Researcher: A glutamate sits beside a run of leucines on one helix of this site, next to a stretch of β-strand. The target is a bacterial GIY-YIG domain-containing protein, and the binder is a nanobody.

Target sequence: MSGEEGYYIYILSCSDGTLYTGSTNNLLARLEKHNQGEGARYTRGRRPVTLVYSEFAASKSDALKRERQIKKMTRAAKLALIK

Starting nanobody: EVQLLESGGGLVQAGDSLRLSCAASGRTLSNYIIGWFRQAPGKEREFVAAISWRFAGTYYADSVKGRFTISRDNAKNTVYLQMNSLKPEDTAIYYCAARGLLDGLRLGNEGRYDYWGQGTQVTVSS

A model of the two together, with the target as the first chain:
């Protein structure tokens, strides 16, 4: 039992305007980690970060596949997801 | 449970600056992102900028990036949109709106914003 069995793929907008893609089973905790400087090396120097997109995946495997897809996208394609 | 009131609109000339305010009231504002949208005559409402109350993280539409700055004042429960280098294309009714911090499909999707202000008119003459 738990509402956390699913996963989220997310995109953050960083303070320098660049985009960061990740996945997690707990969006709030992960967003807090990023803004505390404990989330990722990339985002540590680019705080604060803003959640601009998320999508749900029913399994970790699906979330990881989707994260890889999104990471391969151009900036223009990622911005189209956000719109 | 959130009420929003925009102010600060007006008529300005191209190149001028203008500051919009969005006064927010309600419980637990830290659980919300406050966004600005605008609607020009005959066009669909479009996203302008957003700020998360909890983290102060910001996001801007490409059309305003570098010219507009969104900020918040926790003491006054107010979000500001500083609009510099205004162009006639910026003419619109500007709305502030609120959505849940984690209601995370498409930050620019107006359908995800549950609370809306009444709007304030900005007109930029050339």
């Amino acid at each position: 039992m738990s509402g956390e069995e699913g996963y989220y793929i997310y995109i953050l907008s960083c303070s320098d305007g660049t985009l960061y893609t990740g996945s997690t089973n707990n969006l709030l905790a992960r967003l807090e980690k990023h803004n505390q400087g404990e989330g990722a090396r990339y985002t540590r120097g680019r705080r604060p970060v803003t959640l601009v997109y998320s999508e749900f995946a029913a399994s970790k495997s699906d979330a990881l596949k989707r994260e890889r897809q999104i990471k391969k996208m151009t900036r223009a394609a990622k911005l189209a997801l956000i719109k | 449970e959130v009420q929003l009131l925009e102010s600060g609109g007006g008529l300005v000339q191209a190149g001028d600056s203008l500051r919009l305010s969005c006064a927010a009231s309600g419980r637990t504002l830290s659980n919300y992102i406050i966004g600005w949208f605008r609607q020009a005559p005959g066009k669909e409402r479009e996203f302008v900028a957003a700020i998360s109350w909890r983290f102060a993280g910001t996001y801007y539409a490409d059309s305003v990036k570098g010219r507009f700055t969104i900020s918040r004042d926790n003491a006054k429960n107010t979000v500001y949109l500083q609009m510099n280098s205004l162009k006639p294309e910026d003419t619109a009714i500007y709305y502030c709106a609120a959505r849940g911090l984690l209601d995370g499909l498409r930050l620019g999707n107006e359908g995800r914003y549950d609370y809306w202000g009444q709007g304030t008119q900005v007109t930029v003459s050339s």

How do they meet?

Modeller: Structures and outcomes here are all computed predictions, with no experiment to confirm them. Numbering is sequential along each chain, with no antibody scheme. The nanobody's CDR2 reaches the target's helix around Glu32 and its strand at Thr50 and Val52. CDR3 touches the target's Leu27 and Leu28, follows that strand, and reaches Leu81 to Lys83.

Researcher: The first trial mutates the binder's Leu102 to Asp. This CDR3 leucine rests on the target's Leu27 and Leu28.

Modeller: The variant ranks lower, with no reliable binding pose. A carboxylate is probably a poor partner for two leucines, which cannot replace the water it would shed.

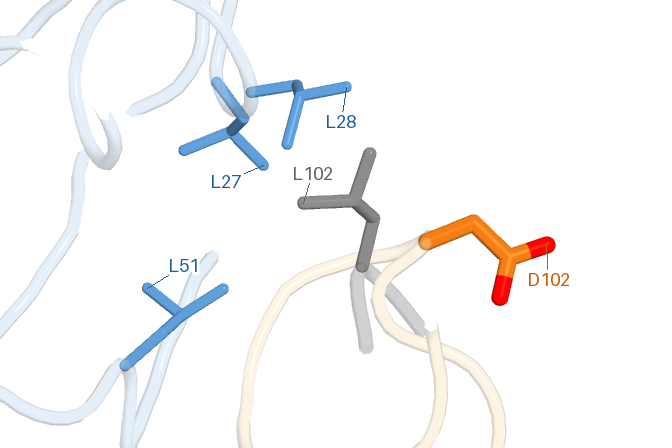
Leu102 to Asp, overlaid on the earlier pose near target Leu27, Leu28 and Leu51, with the old side chain gray, the new one orange and target residues blue. Only one of the repeated predictions is pictured each time, with dashes for its possible hydrogen bonds; the description keeps to bonds found in a majority of the models.

Researcher: What about Ile33 to Val with Phe55 to Ile? In CDR1, Ile33 grazes the target's Leu51, while Phe55 in CDR2 lies against its Leu31, Glu32 and Asn35.

Modeller: The pair is predicted to be damaging, and the placement becomes uncertain. Both side chains shrink, possibly leaving gaps, but their effects cannot be separated.

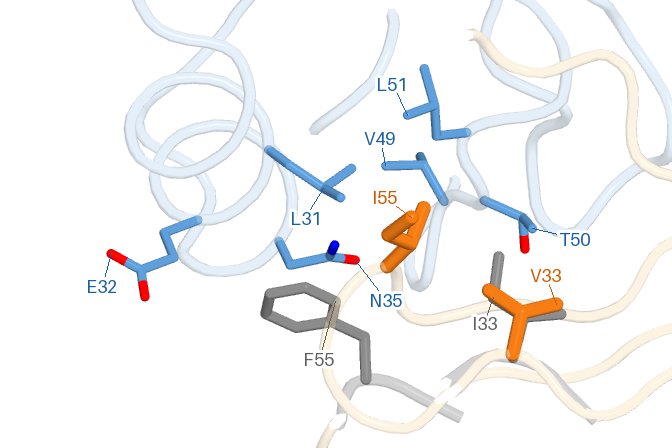
Ile33 to Val and Phe55 to Ile, overlaid on the earlier pose near target Leu31, Glu32, Asn35 and Leu51.

Researcher: Next come Leu102 to Ile and Gly104 to Arg. Leu102 covers the two target leucines, and the backbone of Gly104 hydrogen-bonds to the target's Ser54.

Modeller: The modelled interface deteriorates, and no dependable pose emerges. Isoleucine branches closer to the backbone, and arginine adds bulk where there was no side chain. Either could disturb the loop.

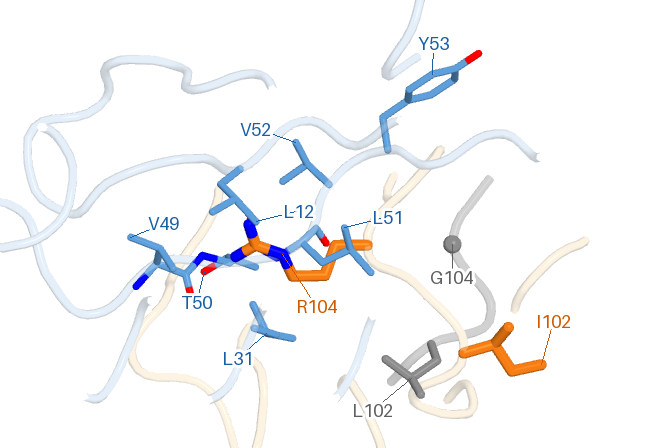
Leu102 to Ile and Gly104 to Arg, overlaid on the earlier pose near target Leu31, Leu51, Val52 and Tyr53.

Researcher: And Leu105 to Phe? That CDR3 leucine leans on the target's Glu55.

Modeller: It ranks higher and becomes the current lead. Phe105 makes a backbone-to-backbone hydrogen bond with the target's Ser54. The ring cannot supply that bond itself, so it may help by settling the loop against the strand.

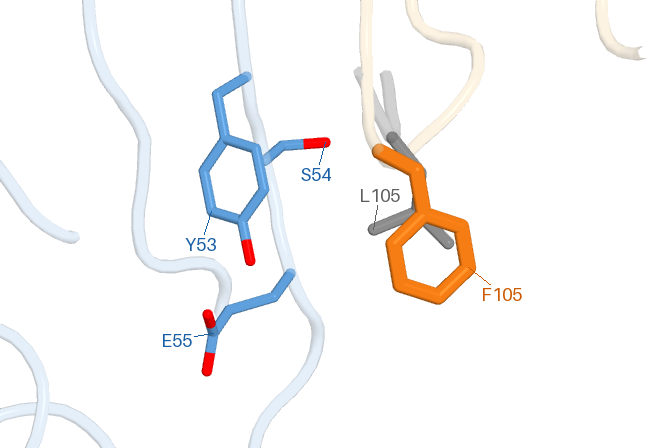
Leu105 to Phe beside target Tyr53, Ser54 and Glu55.

Researcher: On that lead, take Tyr59 to Asn. This CDR2 tyrosine contacts the target's Ser13, Val52 and Ile82.

Modeller: The modelled interaction gets much weaker, and the binder has no trustworthy placement. Asparagine is probably too short and polar to replace a ring spanning those residues.

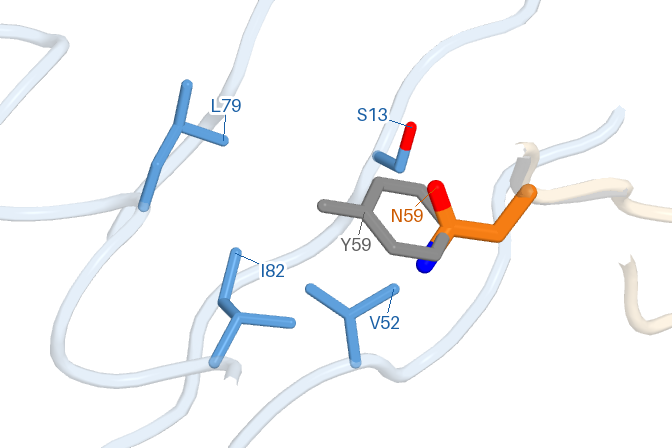
Tyr59 to Asn, overlaid on the earlier pose near target Ser13, Val52, Leu79 and Ile82.

Researcher: What does Phe55 to Leu do alone, where the ring meets the target's Leu31, Glu32 and Asn35?

Modeller: It ranks far lower, without a convincing pose. Leucine is still hydrophobic, which suggests that the ring's size or flat face matters against this helix.

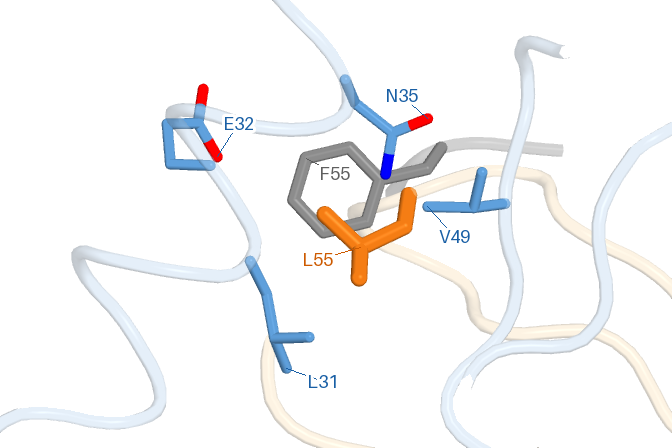
Phe55 to Leu near target Leu31, Glu32, Asn35 and Val49.

Researcher: Next door is Ala56 to Asn. The alanine only brushes the target's Pro48.

Modeller: The mutation is predicted to be tolerated, with about the same rank, and is not carried forward. Asn56 brushes Pro48 just as lightly, although the binder's Leu101 loses contact with the target's Leu31. Position 56 seems too peripheral for this swap to matter.

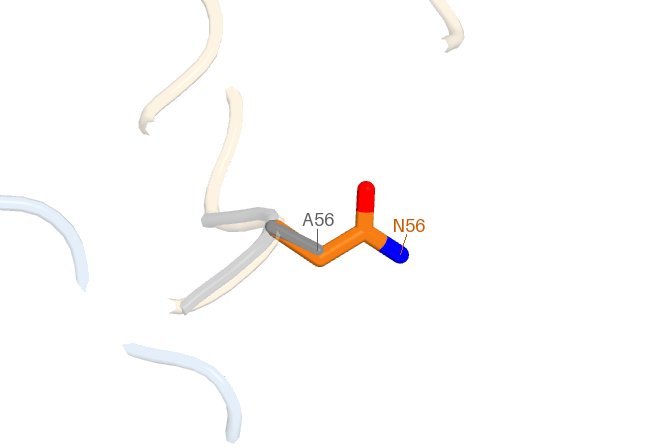
Ala56 to Asn, with no target residue near enough to be drawn.

Researcher: How does Leu102 to Phe fare over the target's Leu27 and Leu28?

Modeller: It is expected to reduce affinity. Phe102 keeps Leu28 but loses Leu27. The binder's Phe105 gains packing on the target's Leu51 and Val52, while Leu101 leaves the target's Leu31 and Arg106 stops packing against Leu81 and Ile82. The larger ring seems to shift CDR3 at a net cost.

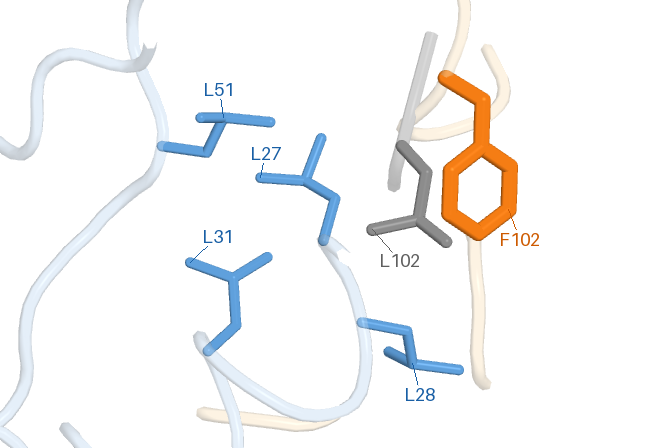
Leu102 to Phe near target Leu27, Leu28, Leu31 and Leu51.

Researcher: Now Phe55 to Ser, again at the ring facing the target's Leu31, Glu32 and Asn35.

Modeller: The modelled interface deteriorates sharply, and the pose is unresolved. Serine can hydrogen-bond, but it likely leaves most of that helix surface uncovered.

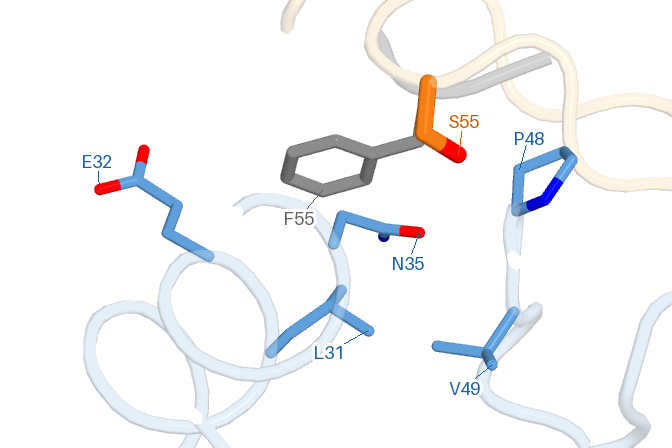
Phe55 to Ser near target Leu31, Glu32, Asn35 and Pro48.

Researcher: Suppose Phe55 to Leu comes with Leu102 to Trp. The old residues cover the target helix between them, from Leu27 to Asn35.

Modeller: That combination ranks far lower and yields no reliable pose. Leu55 alone already causes a large drop, so the contribution of tryptophan is unclear, beyond its failure to compensate.

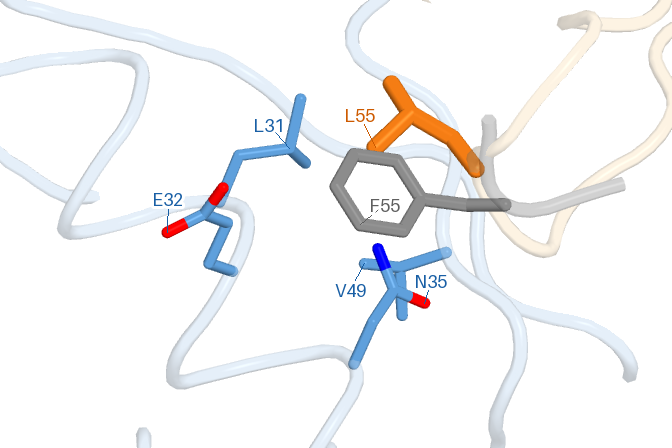
Phe55 to Leu, overlaid on the earlier pose near target Leu31, Glu32, Asn35 and Val49.

Researcher: Another trial pairs Ser52 to Tyr in CDR2 with Arg112 to Ser in CDR3. Neither old residue touches the target consistently.

Modeller: The modelled interface improves greatly, and both mutations join the current lead. Tyr52 packs against the target's Leu31 and Thr50, while Ser112 makes no lasting contact. The binder's Asn31, Ile33 and Arg54 gain packing on the target's Leu28, Leu51 and Glu32, respectively. Phe55 gives up Leu31, and hydrogen bonds from Thr58 to Thr50 and Arg106 to Leu81 disappear. Tyrosine plausibly fills space between helix and strand, but neither mutation is tested alone.

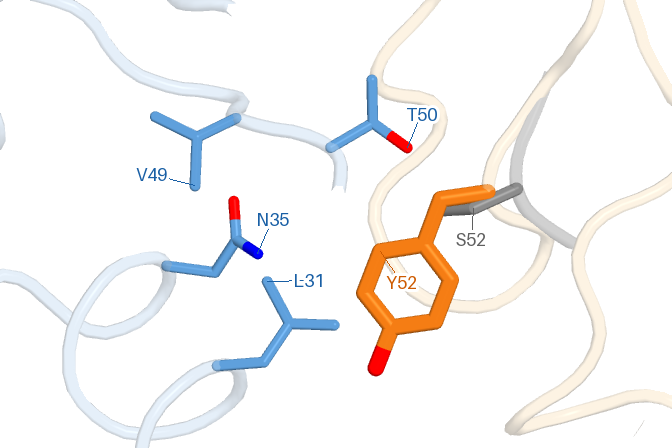
Ser52 to Tyr near target Leu31, Asn35, Val49 and Thr50.

Researcher: What if Phe105 goes back to Leu? In the current lead, it sits on the target's Leu51 and Val52, with backbone hydrogen bonds to Ser54.

Modeller: The reversal is predicted to be very damaging. Leu105 keeps those contacts and adds the target's Tyr53, and some hydrogen bonds form elsewhere. However, the binder's Asn31, Ile33 and Asp103 lose the target's Leu28, Leu51 and Tyr8, respectively. The local contacts don't explain the drop, though the ring may help position the surrounding loops.

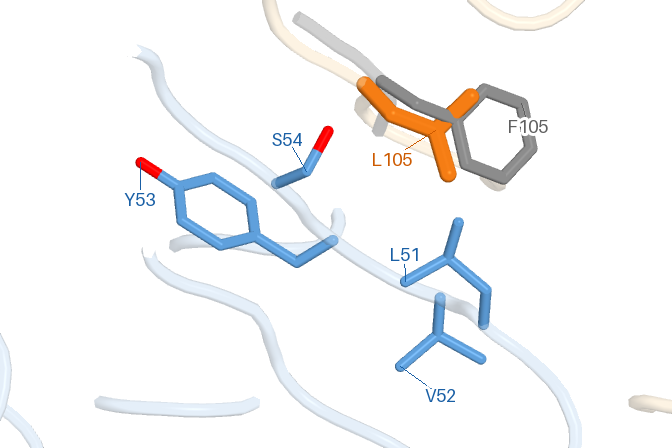
Phe105 to Leu along target Leu51, Val52, Tyr53 and Ser54.

Researcher: And Asp103 to Glu? This CDR3 aspartate lies against the target's Tyr8.

Modeller: The modelled interaction gets stronger, so Glu103 enters the current lead. It keeps Tyr8 and also reaches the target's Leu27. Since the charge is unchanged, the extra methylene probably helps through reach and packing.

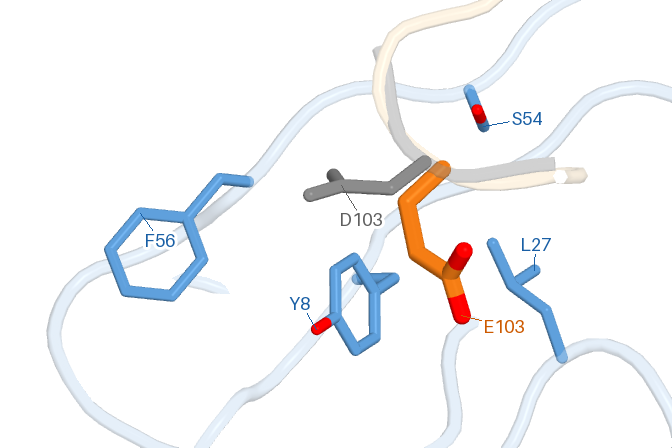
Asp103 to Glu near target Tyr8, Leu27, Ser54 and Phe56.

Researcher: Consider Phe55 to Glu, now that the ring contacts just the target's Glu32 and Asn35.

Modeller: This ranks lower. Glu55 touches the target's Leu31 instead. The binder's Tyr52 gains packing and a hydrogen bond at the target's Leu51, and Thr58 regains its bond to Thr50, but these do not compensate. Losing the ring and bringing a negative charge near Glu32 may both contribute.

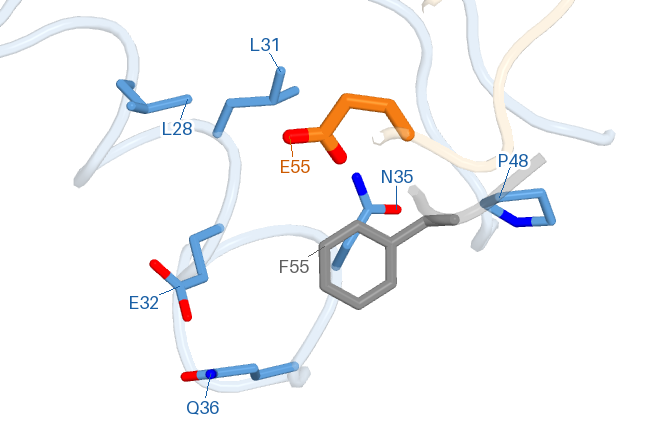
Phe55 to Glu near target Leu31, Glu32, Asn35 and Gln36.

Researcher: What about Phe55 to Leu with Tyr59 to His? Phe55 meets the target's Glu32 and Asn35, and Tyr59 its Ser13 and Val52.

Modeller: Together they are expected to reduce affinity greatly. Leu55 retains only Asn35. His59 keeps both contacts and adds a hydrogen bond to Ser13. Leu55 is the likelier cause, given its effect on an earlier lead, but histidine is not tested separately.

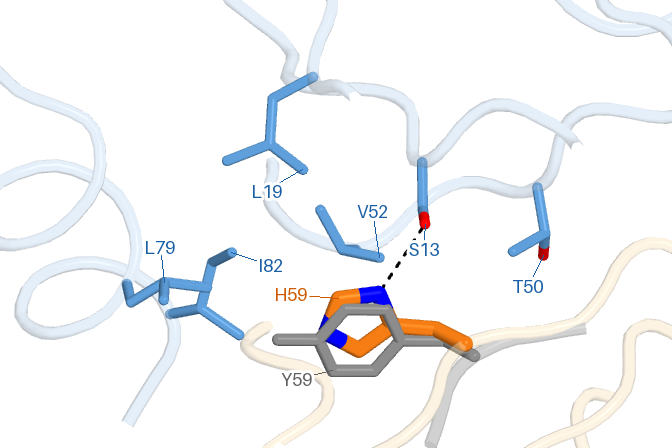
Tyr59 to His near target Ser13, Thr50, Val52 and Ile82.

Researcher: Then there is Phe105 to Ile, at the residue covering the target's Leu51 and Val52 and bonding to Ser54.

Modeller: It ranks far lower. Ile105 keeps Leu51 and the backbone bonds but loses Val52. The binder's Tyr52 shifts from the target's Leu31 to Leu51, Phe55 picks up Leu31, Asn31 leaves Leu28, and Arg54 loses its salt bridge to Glu32. As with leucine, a smaller aliphatic side chain seems to alter how the whole binder sits.

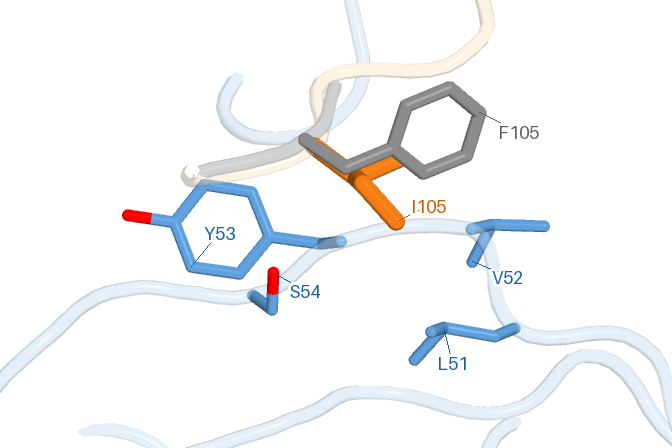
Phe105 to Ile along target Leu51, Val52, Tyr53 and Ser54.

Researcher: What happens with Arg54 to Ser? This CDR2 arginine forms the salt bridge with the target's Glu32.

Modeller: The modelled interaction gets weaker. Ser54 in the binder has no stable contact. Phe55 slips from the target's Glu32 and Asn35 to Leu31, Tyr52 trades Leu31 for a hydrogen bond to Leu51, and Thr58 bonds to Thr50. The charge pair probably helps hold CDR2 against the helix.

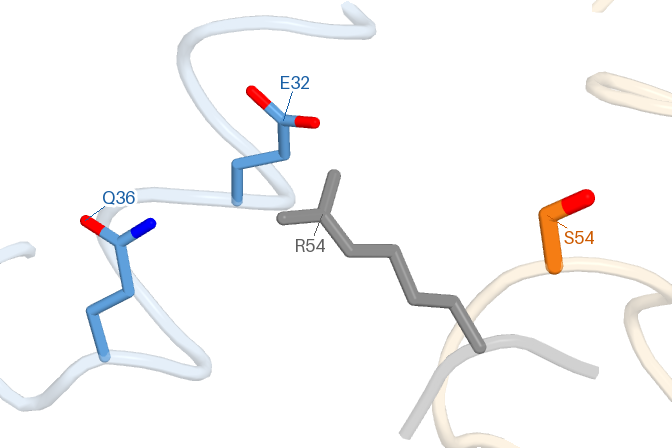
Arg54 to Ser near target Glu32 and Gln36.

Researcher: Which design comes out best overall?

Modeller: The one carrying Ser52 to Tyr, Asp103 to Glu, Leu105 to Phe and Arg112 to Ser. It ranks far higher than the start, and its interface is predicted with confidence.

Final nanobody: EVQLLESGGGLVQAGDSLRLSCAASGRTLSNYIIGWFRQAPGKEREFVAAIYWRFAGTYYADSVKGRFTISRDNAKNTVYLQMNSLKPEDTAIYYCAARGLLEGFRLGNEGSYDYWGQGTQVTVSS

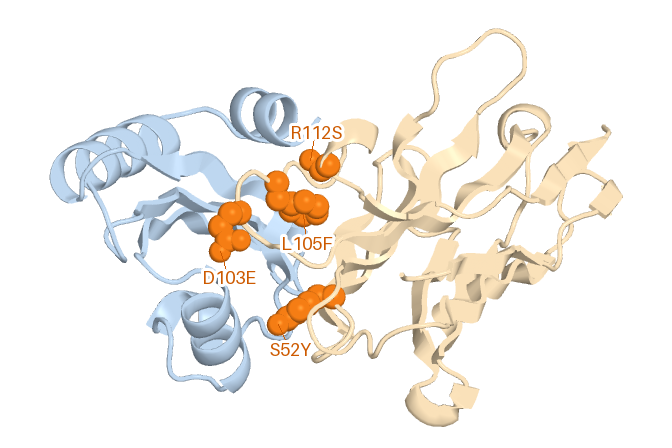
The final complex, with the target pale blue, the binder pale orange and side chains that differ from the start as orange spheres.

Researcher: So what does this target want from a binder?

Modeller: Along the target's strand from Leu51 to Ser54, the predictions favor a CDR3 that makes backbone hydrogen bonds through Gly104, Phe105 and Leu107, with phenylalanine preferred over leucine or isoleucine at 105. They favor the binder's Leu102 against the target's Leu27 and Leu28, and glutamate over aspartate at 103, reaching Tyr8 and Leu27.

In CDR2, they favor Arg54 opposite the target's Glu32, Phe55 against Glu32 and Asn35, and Tyr59 over Ser13 and Val52. Tyr52, spanning the target's Leu31 and Thr50, is favored too, though only shown alongside Ser112. The predictions argue against an acid or a bulky ring at 102, a short polar residue at 54 or 59, and replacing either phenylalanine, even with another hydrophobic side chain.